# Varying a nanobody against a bacterial redox enzyme family protein

The target is a bacterial protein of the iron-containing redox enzyme family.

Target sequence: MTRIELQYKLVLSRKGENMALTEVFMTADELAKMTPEEFVDQIRHECMKPGRGMHNHPFVTGLEAGTITIPQLQLFTEQFYLHISKMLPWIGAIYVRCPHEEVRTALVKNLAEECTGYETQTDAHPELLLQFAQALGSDTDAIKASEQRPAGRRVTDYFEFMGLCREWYVPLSAIGIGLESFVPETFTRMVAAFKDNYGMSDEDVIFWTMHILADQDHGDEGIEMVENYAITGEARKAVFDGTVETSRLFHDLWMIYEQA

Starting nanobody, numbered sequentially along the chain: EVQLQESGGGLVQAGGSLRLSCAASGSDISTYIAGWYRQAPGKQREVVAVIYTDGSTNYVDSVKGRFTISRDNAKNTVYLQMNSLKPEDTAVYYCNVRKLFNRKDEEWGKGTLVTVSS

Predicted complex (target, then binder):
Amino acid sequence: MTRIELQYKLVLSRKGENMALTEVFMTADELAKMTPEEFVDQIRHECMKPGRGMHNHPFVTGLEAGTITIPQLQLFTEQFYLHISKMLPWIGAIYVRCPHEEVRTALVKNLAEECTGYETQTDAHPELLLQFAQALGSDTDAIKASEQRPAGRRVTDYFEFMGLCREWYVPLSAIGIGLESFVPETFTRMVAAFKDNYGMSDEDVIFWTMHILADQDHGDEGIEMVENYAITGEARKAVFDGTVETSRLFHDLWMIYEQA
Amino acid sequence: EVQLQESGGGLVQAGGSLRLSCAASGSDISTYIAGWYRQAPGKQREVVAVIYTDGSTNYVDSVKGRFTISRDNAKNTVYLQMNSLKPEDTAVYYCNVRKLFNRKDEEWGKGTLVTVSS
């Protein structure tokens, strides 16, 4: 074993579960040969690797272990609120660009729920996250006035890039497959940890519990959109690359808690 | 309950043309996404062409420019016009209809064989 190989293995072993171990590259031709189910499974497989998405994220395992401090949880919540607030207009922009009525109907239902809580008879979803922040002892006016940290800004900038430079189904796949399809499992674990290790009530965690149900549907919808609309190798390449990169950037957003 | 019946398959020489039909009964499929799929012996079923409720279409790269999917809502029928056929187009062709976000409304036809000889 060379010195370079040994150093590489040592770097990988220091933070194995929360490090990006490899970049992934797949050609349009390779992706085109998959069934729709194989293609979506390949995307989800990549998003489950260390350093990507929310699946087994160090923040989640830290919550379960009780090692996340209140200041860390407060910073996480602040920066996640800023992310959510900046993402809602981009869902609207996707609606404008999508030519298909049945997809536009699903997008408007999603956006209306996120912005108003109408279907679920709750407050707007960003407001539910501020209620969680208030239960943590955060100053919610200070959160609204806070500045997005670089990891969060990179997610926002990437969605702006996809919204301007990619087909409408690319950012939708990034949200629906890359993120929302993992929410039911991940938020279920987080809610249990909030209650068991942080003494939070059902009312305190409504943001999380409400998304377990909503994002089960949204994740399934994202999968179906990809299966029906991204059928060429070129479309699949764009979806694959955009979704995997979003999952990596989102992982870094959730790592912000360490900066507290 | 929607039932689908494909027709129009057969034997054709390379470079030739065929038109497949998929007649639907039981319900109006004008609000369904419709598609043609194919399965060659020993391979998985693959998408060929899709027509959406707004009339827009999408094609797999290997058939783009050669195949045309269309529908006639008055006849409750979906078509696949196949031109410039190649031996690698040989497969059983299946019609599919589904409503987006409701897989329980998905239906498949029984298939029609297309054989393209060199």
């Amino acid at each position: 074993m060379t010195r370079i190989e040994l150093q590489y293995k040592l770097v990988l072993s220091r933070k194995g579960e929360n490090m990006a171990l490899t970049e992934v590259f797949m050609t349009a031709d390779e992706l085109a040969k998959m069934t729709p189910e194989e293609f979506v499974d390949q995307i989800r497989h990549e998003c489950m690797k260390p350093g990507r998405g929310m699946h087994n994220h160090p923040f989640v395992t830290g919550l379960e272990a009780g090692t996340i401090t209140i200041p860390q949880l407060q910073l996480f919540t602040e920066q996640f609120y800023l992310h959510i607030s900046k993402m809602l207009p981009w869902i609207g922009a996707i609606y404008v660009r999508c030519p298909h009525e049945e997809v536009r109907t699903a997008l408007v239902k999603n956006l209306a729920e996120e912005c108003t809580g109408y279907e679920t008879q709750t407050d707007a979803h960003p407001e539910l996250l501020l209620q969680f922040a208030q239960a943590l002892g955060s100053d919610t006016d200070a959160i609204k006035a806070s500045e997005q940290r670089p990891a969060g800004r990179r997610v926002t900038d990437y969605f702006e890039f996809m919204g301007l430079c990619r087909e409408w189904y690319v950012p939708l796949s990034a949200i629906g497959i890359g993120l929302e399809s993992f929410v039911p499992e991940t938020f279920t674990r987080m809610v249990a940890a909030f209650k068991d290790n942080y003494g939070m009530s059902d009312e305190d965690v409504i943001f999380w519990t409400m998304h377990i149900l909503a994002d089960q549907d949204h994740g399934d919808e994202g999968i179906e959109m990809v299966e029906n609309y991204a059928i060429t190798g070129e479309a699949r390449k764009a979806v694959f690359d955009g979704t995997v990169e979003t999952s990596r950037l989102f992982h870094d957003l959730w790592m912000i808690y360490e900066q507290a | 309950e929607v039932q689908l019946q494909e027709s129009g398959g057969g034997l054709v020489q390379a470079g030739g043309s065929l038109r497949l039909s998929c007649a639907a009964s039981g319900s109006d499929i004008s609000t369904y996404i419709a598609g043609w799929y194919r399965q060659a012996p020993g391979k998985q079923r693959e998408v060929v062409a899709v027509i959406y409720t707004d009339g827009s279409t999408n094609y797999v790269d290997s058939v783009k420019g050669r195949f045309t999917i269309s529908r006639d809502n008055a006849k409750n029928t979906v078509y696949l016009q196949m031109n410039s056929l190649k031996p690698e187009d040989t497969a059983v062709y299946y019609c599919n209809v589904r409503k987006l976000f409701n897989r329980k409304d998905e239906e498949w036809g029984k298939g029609t064989l297309v054989t393209v000889s060199s």

All structures and binding effects here are model predictions rather than measurements, and experiments might show something different.

## Variant 1: positions 56 and 100

The binder changes serine 56 to alanine in CDR2 and leucine 100 to tryptophan in CDR3. Ser56 only grazes the target's His100, while Leu100 rests against the target's Glu102.

Versus the baseline, the best design so far, this variant is predicted to be a far weaker binder. It cannot be placed reliably on the target, so its contacts are unknown. Tryptophan may be too bulky for the leucine's place, though the paired substitutions cannot be separated. The starting design stays.

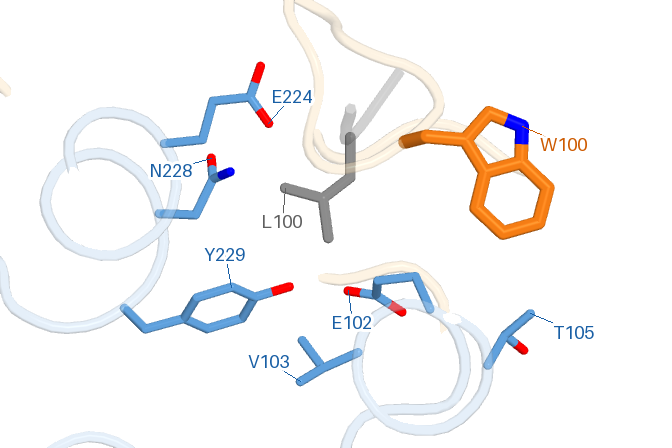
Leucine 100 to tryptophan near the target's Glu102, Val103 and Tyr229, with the old side chain gray, the new one orange and target residues blue. Each close-up shows one of several predicted models, with close polar atoms joined by dashes; the text follows the consensus of the predictions, so the two can differ.

## Variant 2: positions 33 and 98

This variant takes isoleucine 33 to valine in CDR1 and arginine 98 to tyrosine in CDR3. Ile33 lightly brushes the target's Glu102, Asn228 and Tyr229, and Arg98 brushes its Glu227 and Asn228.

Basically, the pair pushes predicted binding sharply downward, and both substitutions are dropped. No dependable bound structure emerges. Such faint contacts explain little, although removing a positive charge near the acidic Glu227 could contribute.

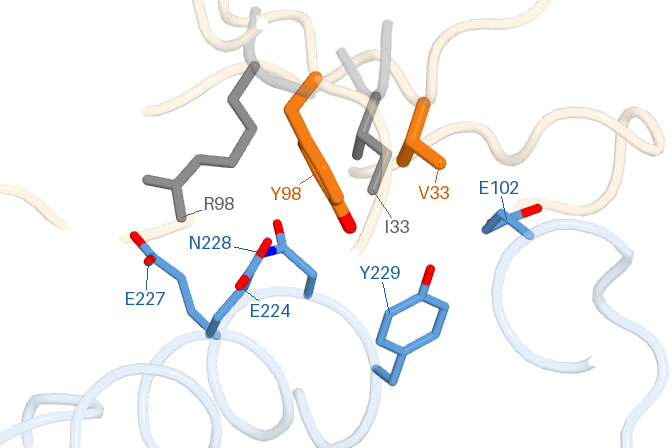
Arginine 98 to tyrosine and isoleucine 33 to valine, with the target's Glu102, Glu227, Asn228 and Tyr229.

## Variant 3: positions 52 and 59

In CDR2, the substitutions are tyrosine 52 to histidine and tyrosine 59 to valine. Tyr52 lies against the target's His100, Asn228 and Tyr229 and hydrogen-bonds to the Asn228 backbone. Tyr59 skims the target's Ile231 and Thr232.

This variant is predicted to bind much less tightly than the baseline and is set aside. Its position on the target is uncertain. Histidine is shorter than tyrosine and may not reach the same backbone, but the valine could also be responsible.

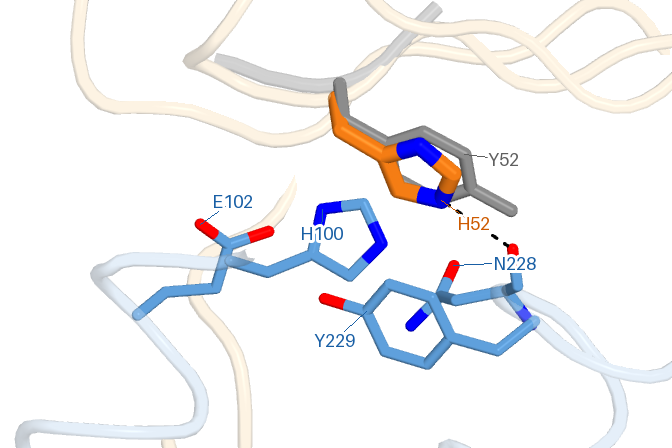
Tyrosine 52 to histidine beside the target's His100, Asn228 and Tyr229.

## Variant 4: positions 52 and 54

Here CDR2 changes tyrosine 52 to lysine and aspartate 54 to methionine. Both original residues meet the target's His100, Tyr52 through packing and Asp54 through a hydrogen bond.

Judged against the baseline, the variant's modelled hold is far looser, so neither substitution is kept. No trustworthy placement is found. Lysine has no flat ring to pack with and methionine is a poor hydrogen-bond partner, so neighboring interactions may fail together.

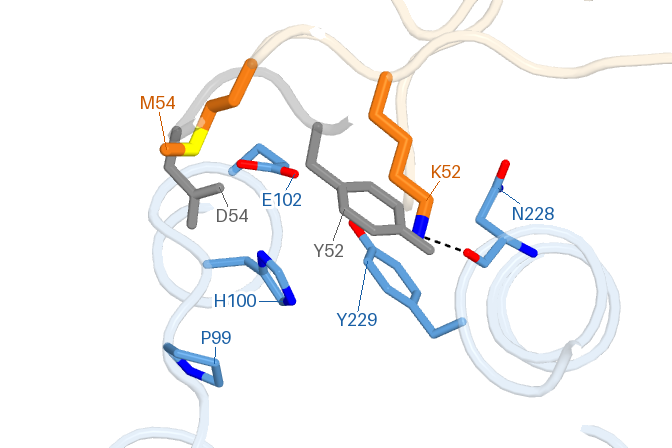
Tyrosine 52 to lysine and aspartate 54 to methionine, with the target's Pro99, His100, Asn228 and Tyr229.

## Variant 5: positions 52 and 56

The next CDR2 pair is tyrosine 52 to tryptophan and serine 56 to arginine. Tyr52 bridges the target's His100 and its helical Asn228 and Tyr229, while Ser56 sits at the edge of His100.

Versus the baseline, this is expected to be a much weaker binder, and it is discarded. The bound arrangement is again unresolved. Tryptophan remains aromatic but is wider and lacks the hydroxyl, and arginine adds bulk nearby, so crowding is plausible.

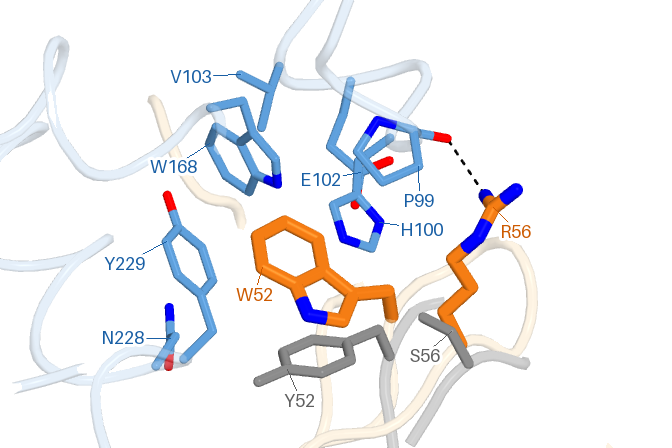
Tyrosine 52 to tryptophan and serine 56 to arginine near the target's Pro99, His100, Asn228 and Tyr229.

## Variant 6: positions 100 and 101

CDR3 changes leucine 100 to threonine and phenylalanine 101 to arginine. Leu100 contacts the target's Glu102. Phe101 nestles among the target's helical Ala106, Glu221, Glu224 and Met225, and its backbone hydrogen-bonds to Glu224.

The pair pushes computed binding downward and is not retained. Thr100 still meets Glu102. Arg101 keeps the Ala106 contact and the backbone bond and forms a salt bridge with Glu221, but loses the rest of the ring's packing. Elsewhere, the binder's Ile33 settles against the target's Asn228, and its Arg103 loses a salt bridge to Glu224. A new charge pair apparently does not repay these losses.

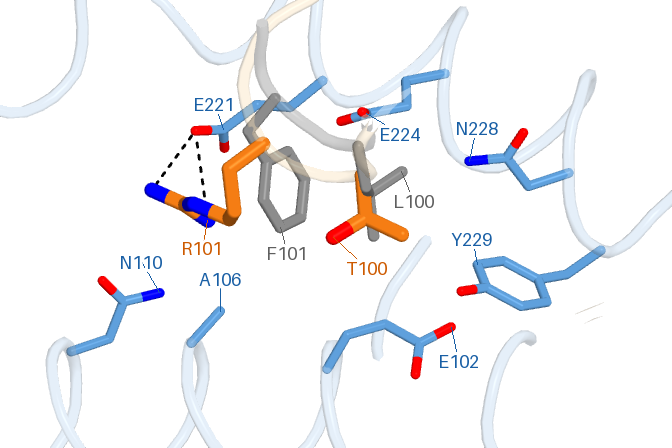
Phenylalanine 101 to arginine and leucine 100 to threonine, with the target's Glu102, Ala106, Glu221 and Glu224.

## Variant 7: position 54

The sole substitution is aspartate 54 to asparagine in CDR2. Asp54 hydrogen-bonds to His100 in a target loop.

This variant is predicted to bind more tightly and becomes the baseline. Asn54 bonds to the backbone of the target's Pro99, although the binder's Gln44 leaves the target's Thr35 and its Arg103 loses the bridge to Glu224. Unlike a charged aspartate, an amide can donate a hydrogen bond to a backbone carbonyl, which likely helps. Shedding negative charge may also suit this acidic surface.

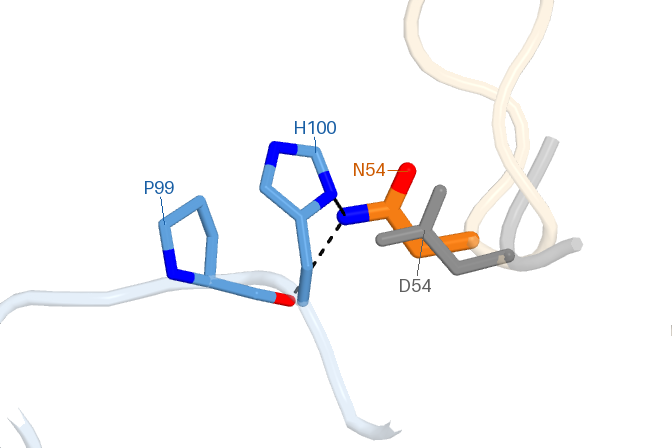
Aspartate 54 to asparagine beside the target's Pro99 and His100.

## Variant 8: positions 53 and 98

This variant takes threonine 53 to proline in CDR2 and arginine 98 to lysine in CDR3. Thr53 hydrogen-bonds to the target's Glu102. In the current baseline, Arg98 leans on the target's Glu227 and forms a salt bridge with it.

Judged against that baseline, the predicted hold is firmer, and both substitutions carry forward. Pro53 lies against Glu102, Lys98 hydrogen-bonds to the target's Asn228, and the binder's Arg103 regains its bridge to Glu224. Proline may steady the loop while lysine preserves the charge with a slimmer tip, but neither can be credited alone.

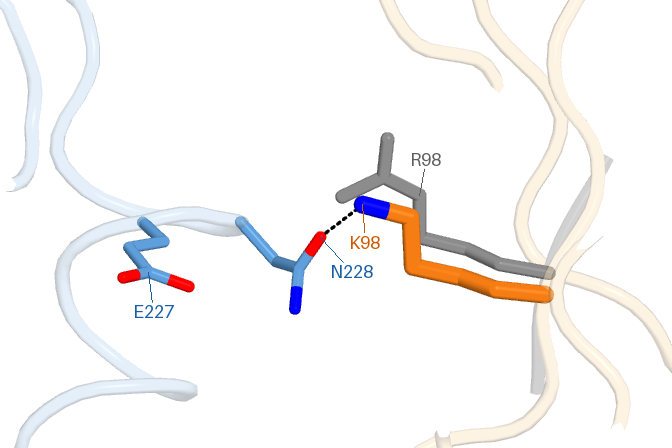
Arginine 98 to lysine beside the target's Glu227 and Asn228.

## Variant 9: positions 99 and 100

CDR3 changes lysine 99 to aspartate and leucine 100 to phenylalanine. Lys99 has no lasting target contact, while Leu100 now fits among the target's Glu102, Val103, Met225 and Tyr229.

Versus the baseline, this is predicted to be a far weaker binder and goes no further. Asp99 makes no stable contact, and Phe100 retains only Glu102 and Val103. The binder's neighboring Phe101 loses its packing against Glu224 and Met225 and its backbone bond. The larger ring may displace the loop, and the charge reversal may add repulsion.

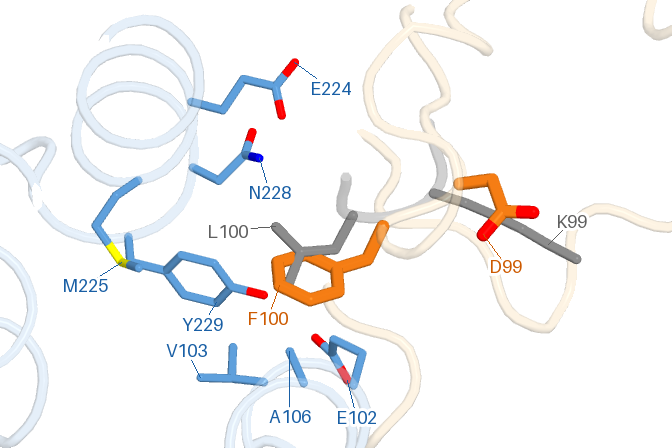
Leucine 100 to phenylalanine and lysine 99 to aspartate, with the target's Glu102, Val103, Glu224, Met225 and Tyr229.

## Variant 10: positions 33 and 103

The substitutions are isoleucine 33 to phenylalanine in CDR1 and arginine 103 to lysine in CDR3. Ile33 grazes the target's Glu102, Asn228 and Tyr229, and Arg103 forms a salt bridge with its Glu224.

Together they move modelled binding downward, leaving the baseline in place. Phe33 presses on Asn228, but Lys103 loses the bridge and only brushes the target's Asp220. The binder's Leu100 trades the target's Val103 for Asn228, while Phe101 picks up Glu102 and Val103. The lost bridge or this rearrangement of CDR3 could account for the decline.

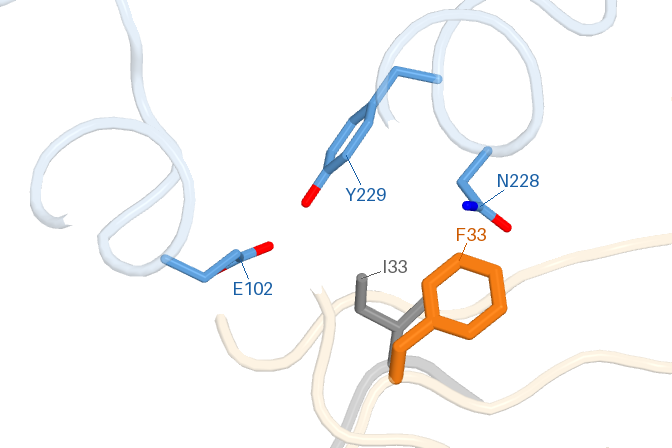
Isoleucine 33 to phenylalanine near the target's Glu102, Asn228 and Tyr229.

## Variant 11: positions 33 and 53

Here the binder changes isoleucine 33 to asparagine in CDR1 and proline 53 to valine in CDR2. Both border the target's Glu102, Ile33 loosely and Pro53 snugly.

The variant is computed to bind less tightly than the baseline and is dropped. Asn33 gains a hydrogen bond to Glu102, but Val53 has no persistent contact. The new bond, which must compete with water, may be worth less than the proline's packing and rigidity.

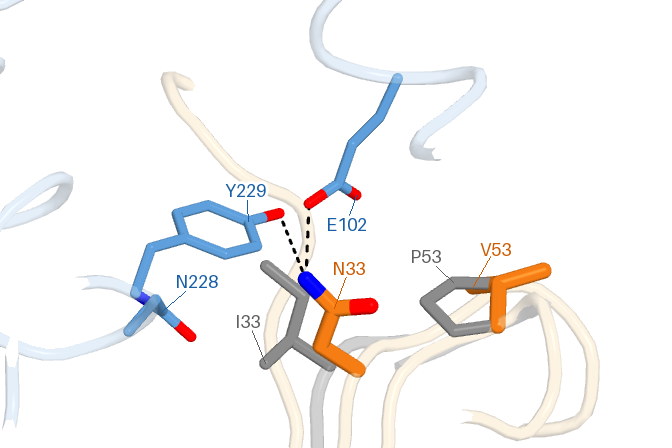
Isoleucine 33 to asparagine and proline 53 to valine, with the target's Glu102, Asn228 and Tyr229.

## Variant 12: positions 52 and 56

CDR2 changes tyrosine 52 to phenylalanine and serine 56 to arginine. Tyr52 rests on the target's His100 and Tyr229 and bonds to the Asn228 backbone, while Ser56 skims His100.

Judged against the baseline, the predicted hold is much looser, and the pair is discarded. Phe52 contacts all those residues but, lacking the hydroxyl, loses the bond. Arg56 lies against the target's Pro99 and His100, and the binder's Pro53 leaves Glu102. New hydrogen bonds, from the binder's Tyr37 to Glu227 and its Asn58 to the Asn228 backbone, do not appear to compensate. The hydroxyl probably matters, though Arg56 may share the blame, as in variant 5.

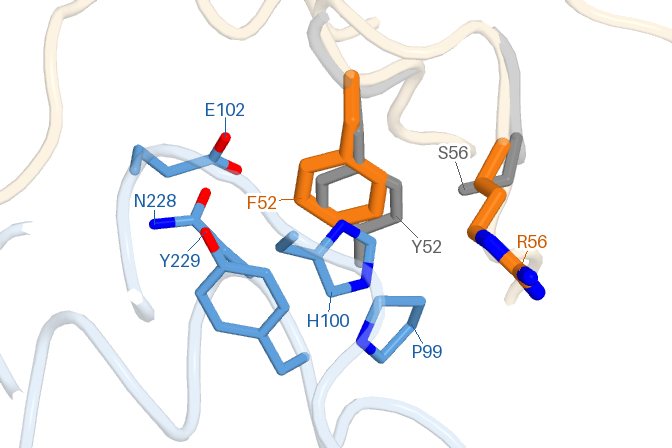
Tyrosine 52 to phenylalanine and serine 56 to arginine beside the target's Pro99, His100, Asn228 and Tyr229.

## Variant 13: positions 59 and 102

This variant takes tyrosine 59 to phenylalanine in CDR2 and asparagine 102 to lysine in CDR3. Tyr59 brushes the target's Ile231 and Thr232, and Asn102 has no consistent partner.

Versus the baseline, it is predicted to be about as good a binder, so the baseline stands. Phe59 keeps the same light contacts, Lys102 grazes the target's Glu224, and the binder's Val50 meets Ile231. Both substituted positions seem too peripheral for these changes to matter much.

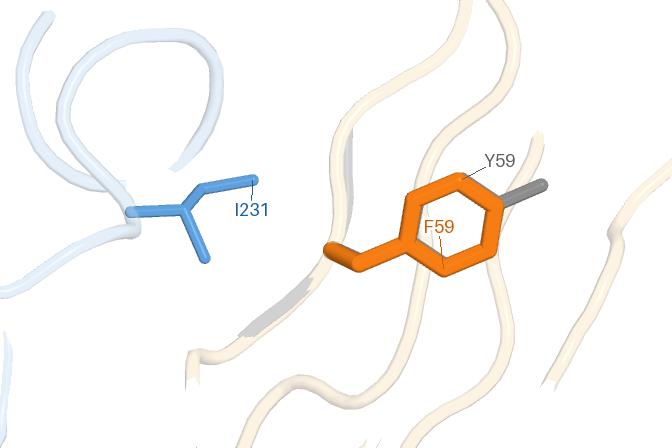
Tyrosine 59 to phenylalanine near the target's Ile231.

## Variant 14: positions 100 and 103

CDR3 changes leucine 100 to lysine and arginine 103 to asparagine. Leu100 sits among the target's Glu102, Val103, Met225 and Tyr229, and Arg103 pairs with its Glu224.

These substitutions push predicted binding steeply downward and are not kept. Lys100 makes no lasting contact, and Asn103 only skims Glu224 and Glu227. The binder's Phe101 loses its backbone bond while gaining the target's Glu102 and Val103, and Lys98 leans on Asn228. Despite the nearby glutamates, the leucine's site is largely nonpolar and probably suits a charge poorly. The lost salt bridge may add to the cost.

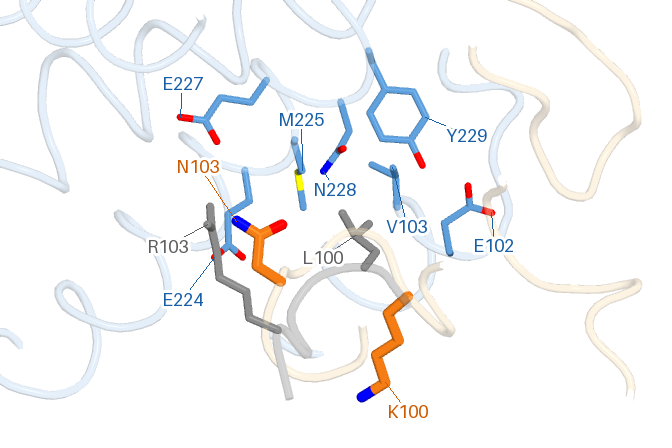
Leucine 100 to lysine and arginine 103 to asparagine, with the target's Val103, Glu224, Met225, Glu227 and Tyr229.

## Variant 15: positions 53 and 54

In CDR2, the substitutions are proline 53 to valine and asparagine 54 to aspartate. Pro53 rests against the target's Glu102, and Asn54 now hydrogen-bonds to both its Pro99 backbone and His100.

This variant is expected to bind less tightly than the baseline and is set aside. Val53 and Asp54 keep only faint contact with those partners, although the binder's Tyr37 gains a bond to Glu227. The result fits the preference for an amide seen in variant 7, and valine may contribute too.

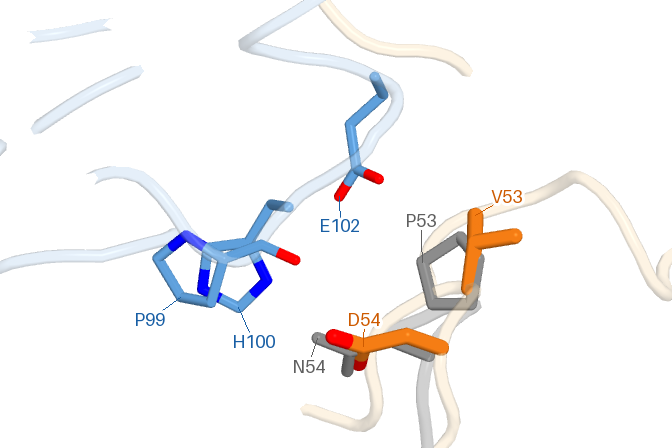
Asparagine 54 to aspartate and proline 53 to valine beside the target's Pro99, His100 and Glu102.

## Variant 16: positions 102 and 105

CDR3 changes asparagine 102 to aspartate and aspartate 105 to alanine. Neither original residue touches the target consistently.

Judged against the baseline, the modelled hold is firmer, and this variant becomes the new baseline. Asp102 only grazes the target's Glu224, and Ala105 makes no stable contact. The contacts do not explain the gain. Net charge is unchanged, so an effect on loop shape is one possibility.

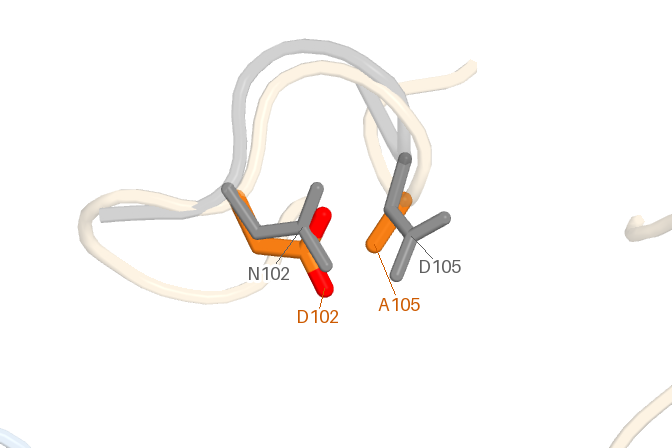
Asparagine 102 to aspartate and aspartate 105 to alanine, with no target residue close enough to be drawn.

## Variant 17: position 52

The only substitution is tyrosine 52 to lysine in CDR2. Tyr52 lies against the target's His100, Asn228 and Tyr229 and bonds to the Asn228 backbone.

Versus the baseline, this is predicted to be a far weaker binder and is dropped. It has no reliable placement on the target. This time the loss traces to position 52 alone, and together with the earlier variants it suggests that the site needs both the tyrosine's ring and its hydroxyl.

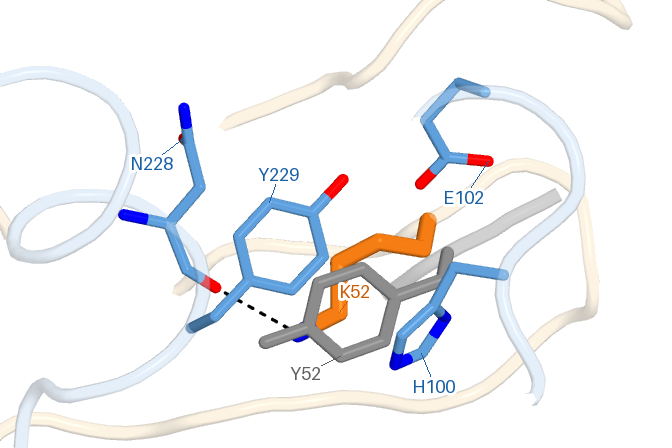
Tyrosine 52 to lysine beside the target's His100, Asn228 and Tyr229.

## The resulting design

The best design is variant 16, which is predicted to bind far better than the start and has a confidently modelled interface. It carries threonine 53 to proline, aspartate 54 to asparagine, arginine 98 to lysine, asparagine 102 to aspartate and aspartate 105 to alanine.

Final sequence: EVQLQESGGGLVQAGGSLRLSCAASGSDISTYIAGWYRQAPGKQREVVAVIYPNGSTNYVDSVKGRFTISRDNAKNTVYLQMNSLKPEDTAVYYCNVKKLFDRKAEEWGKGTLVTVSS

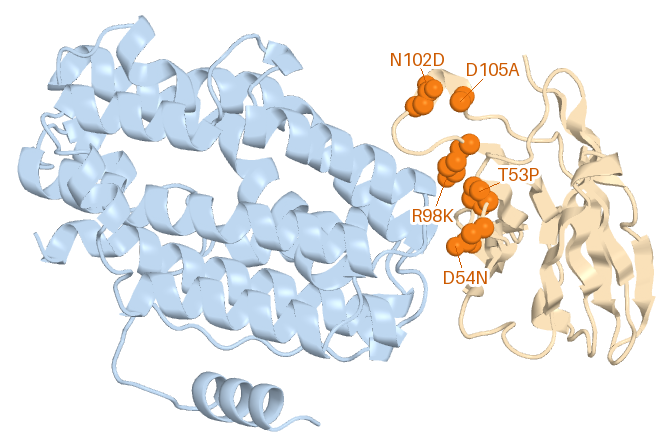
The whole final complex, with the target pale blue, the binder pale orange and side chains that differ from the start as orange spheres.

## What the target wants from a binder

In CDR2, the predictions favor tyrosine at 52, spanning the target's His100, Asn228 and Tyr229 and bonding to the backbone. They also favor a neutral amide at 54 for the target's Pro99 and His100 and, less certainly, proline at 53 against Glu102.

In CDR3, they favor leucine at 100 and phenylalanine at 101 against the target's helical patch of Val103, Ala106, Met225 and Tyr229. Positive charges flank this pair, with Lys98 bridging to the target's Glu227 and Arg103 to its Glu224. The binder's Asp102 and Ala105 are favored together, for unclear reasons.

Around this core, the binder's Ile33 meets the target's Asn228, Tyr37 bonds to Glu227, Val47 and Asn58 cover Ile231, and Asp61 reaches Thr232 and the Gly233 backbone.

The predictions argue against replacing the binder's Tyr52, changing the size or polarity of Leu100, putting a charge at 101 or giving up Arg103. Most of these lessons come from paired substitutions and remain tentative, but they suggest that an added salt bridge or hydrogen bond seldom makes up for disturbing a side chain that already fits.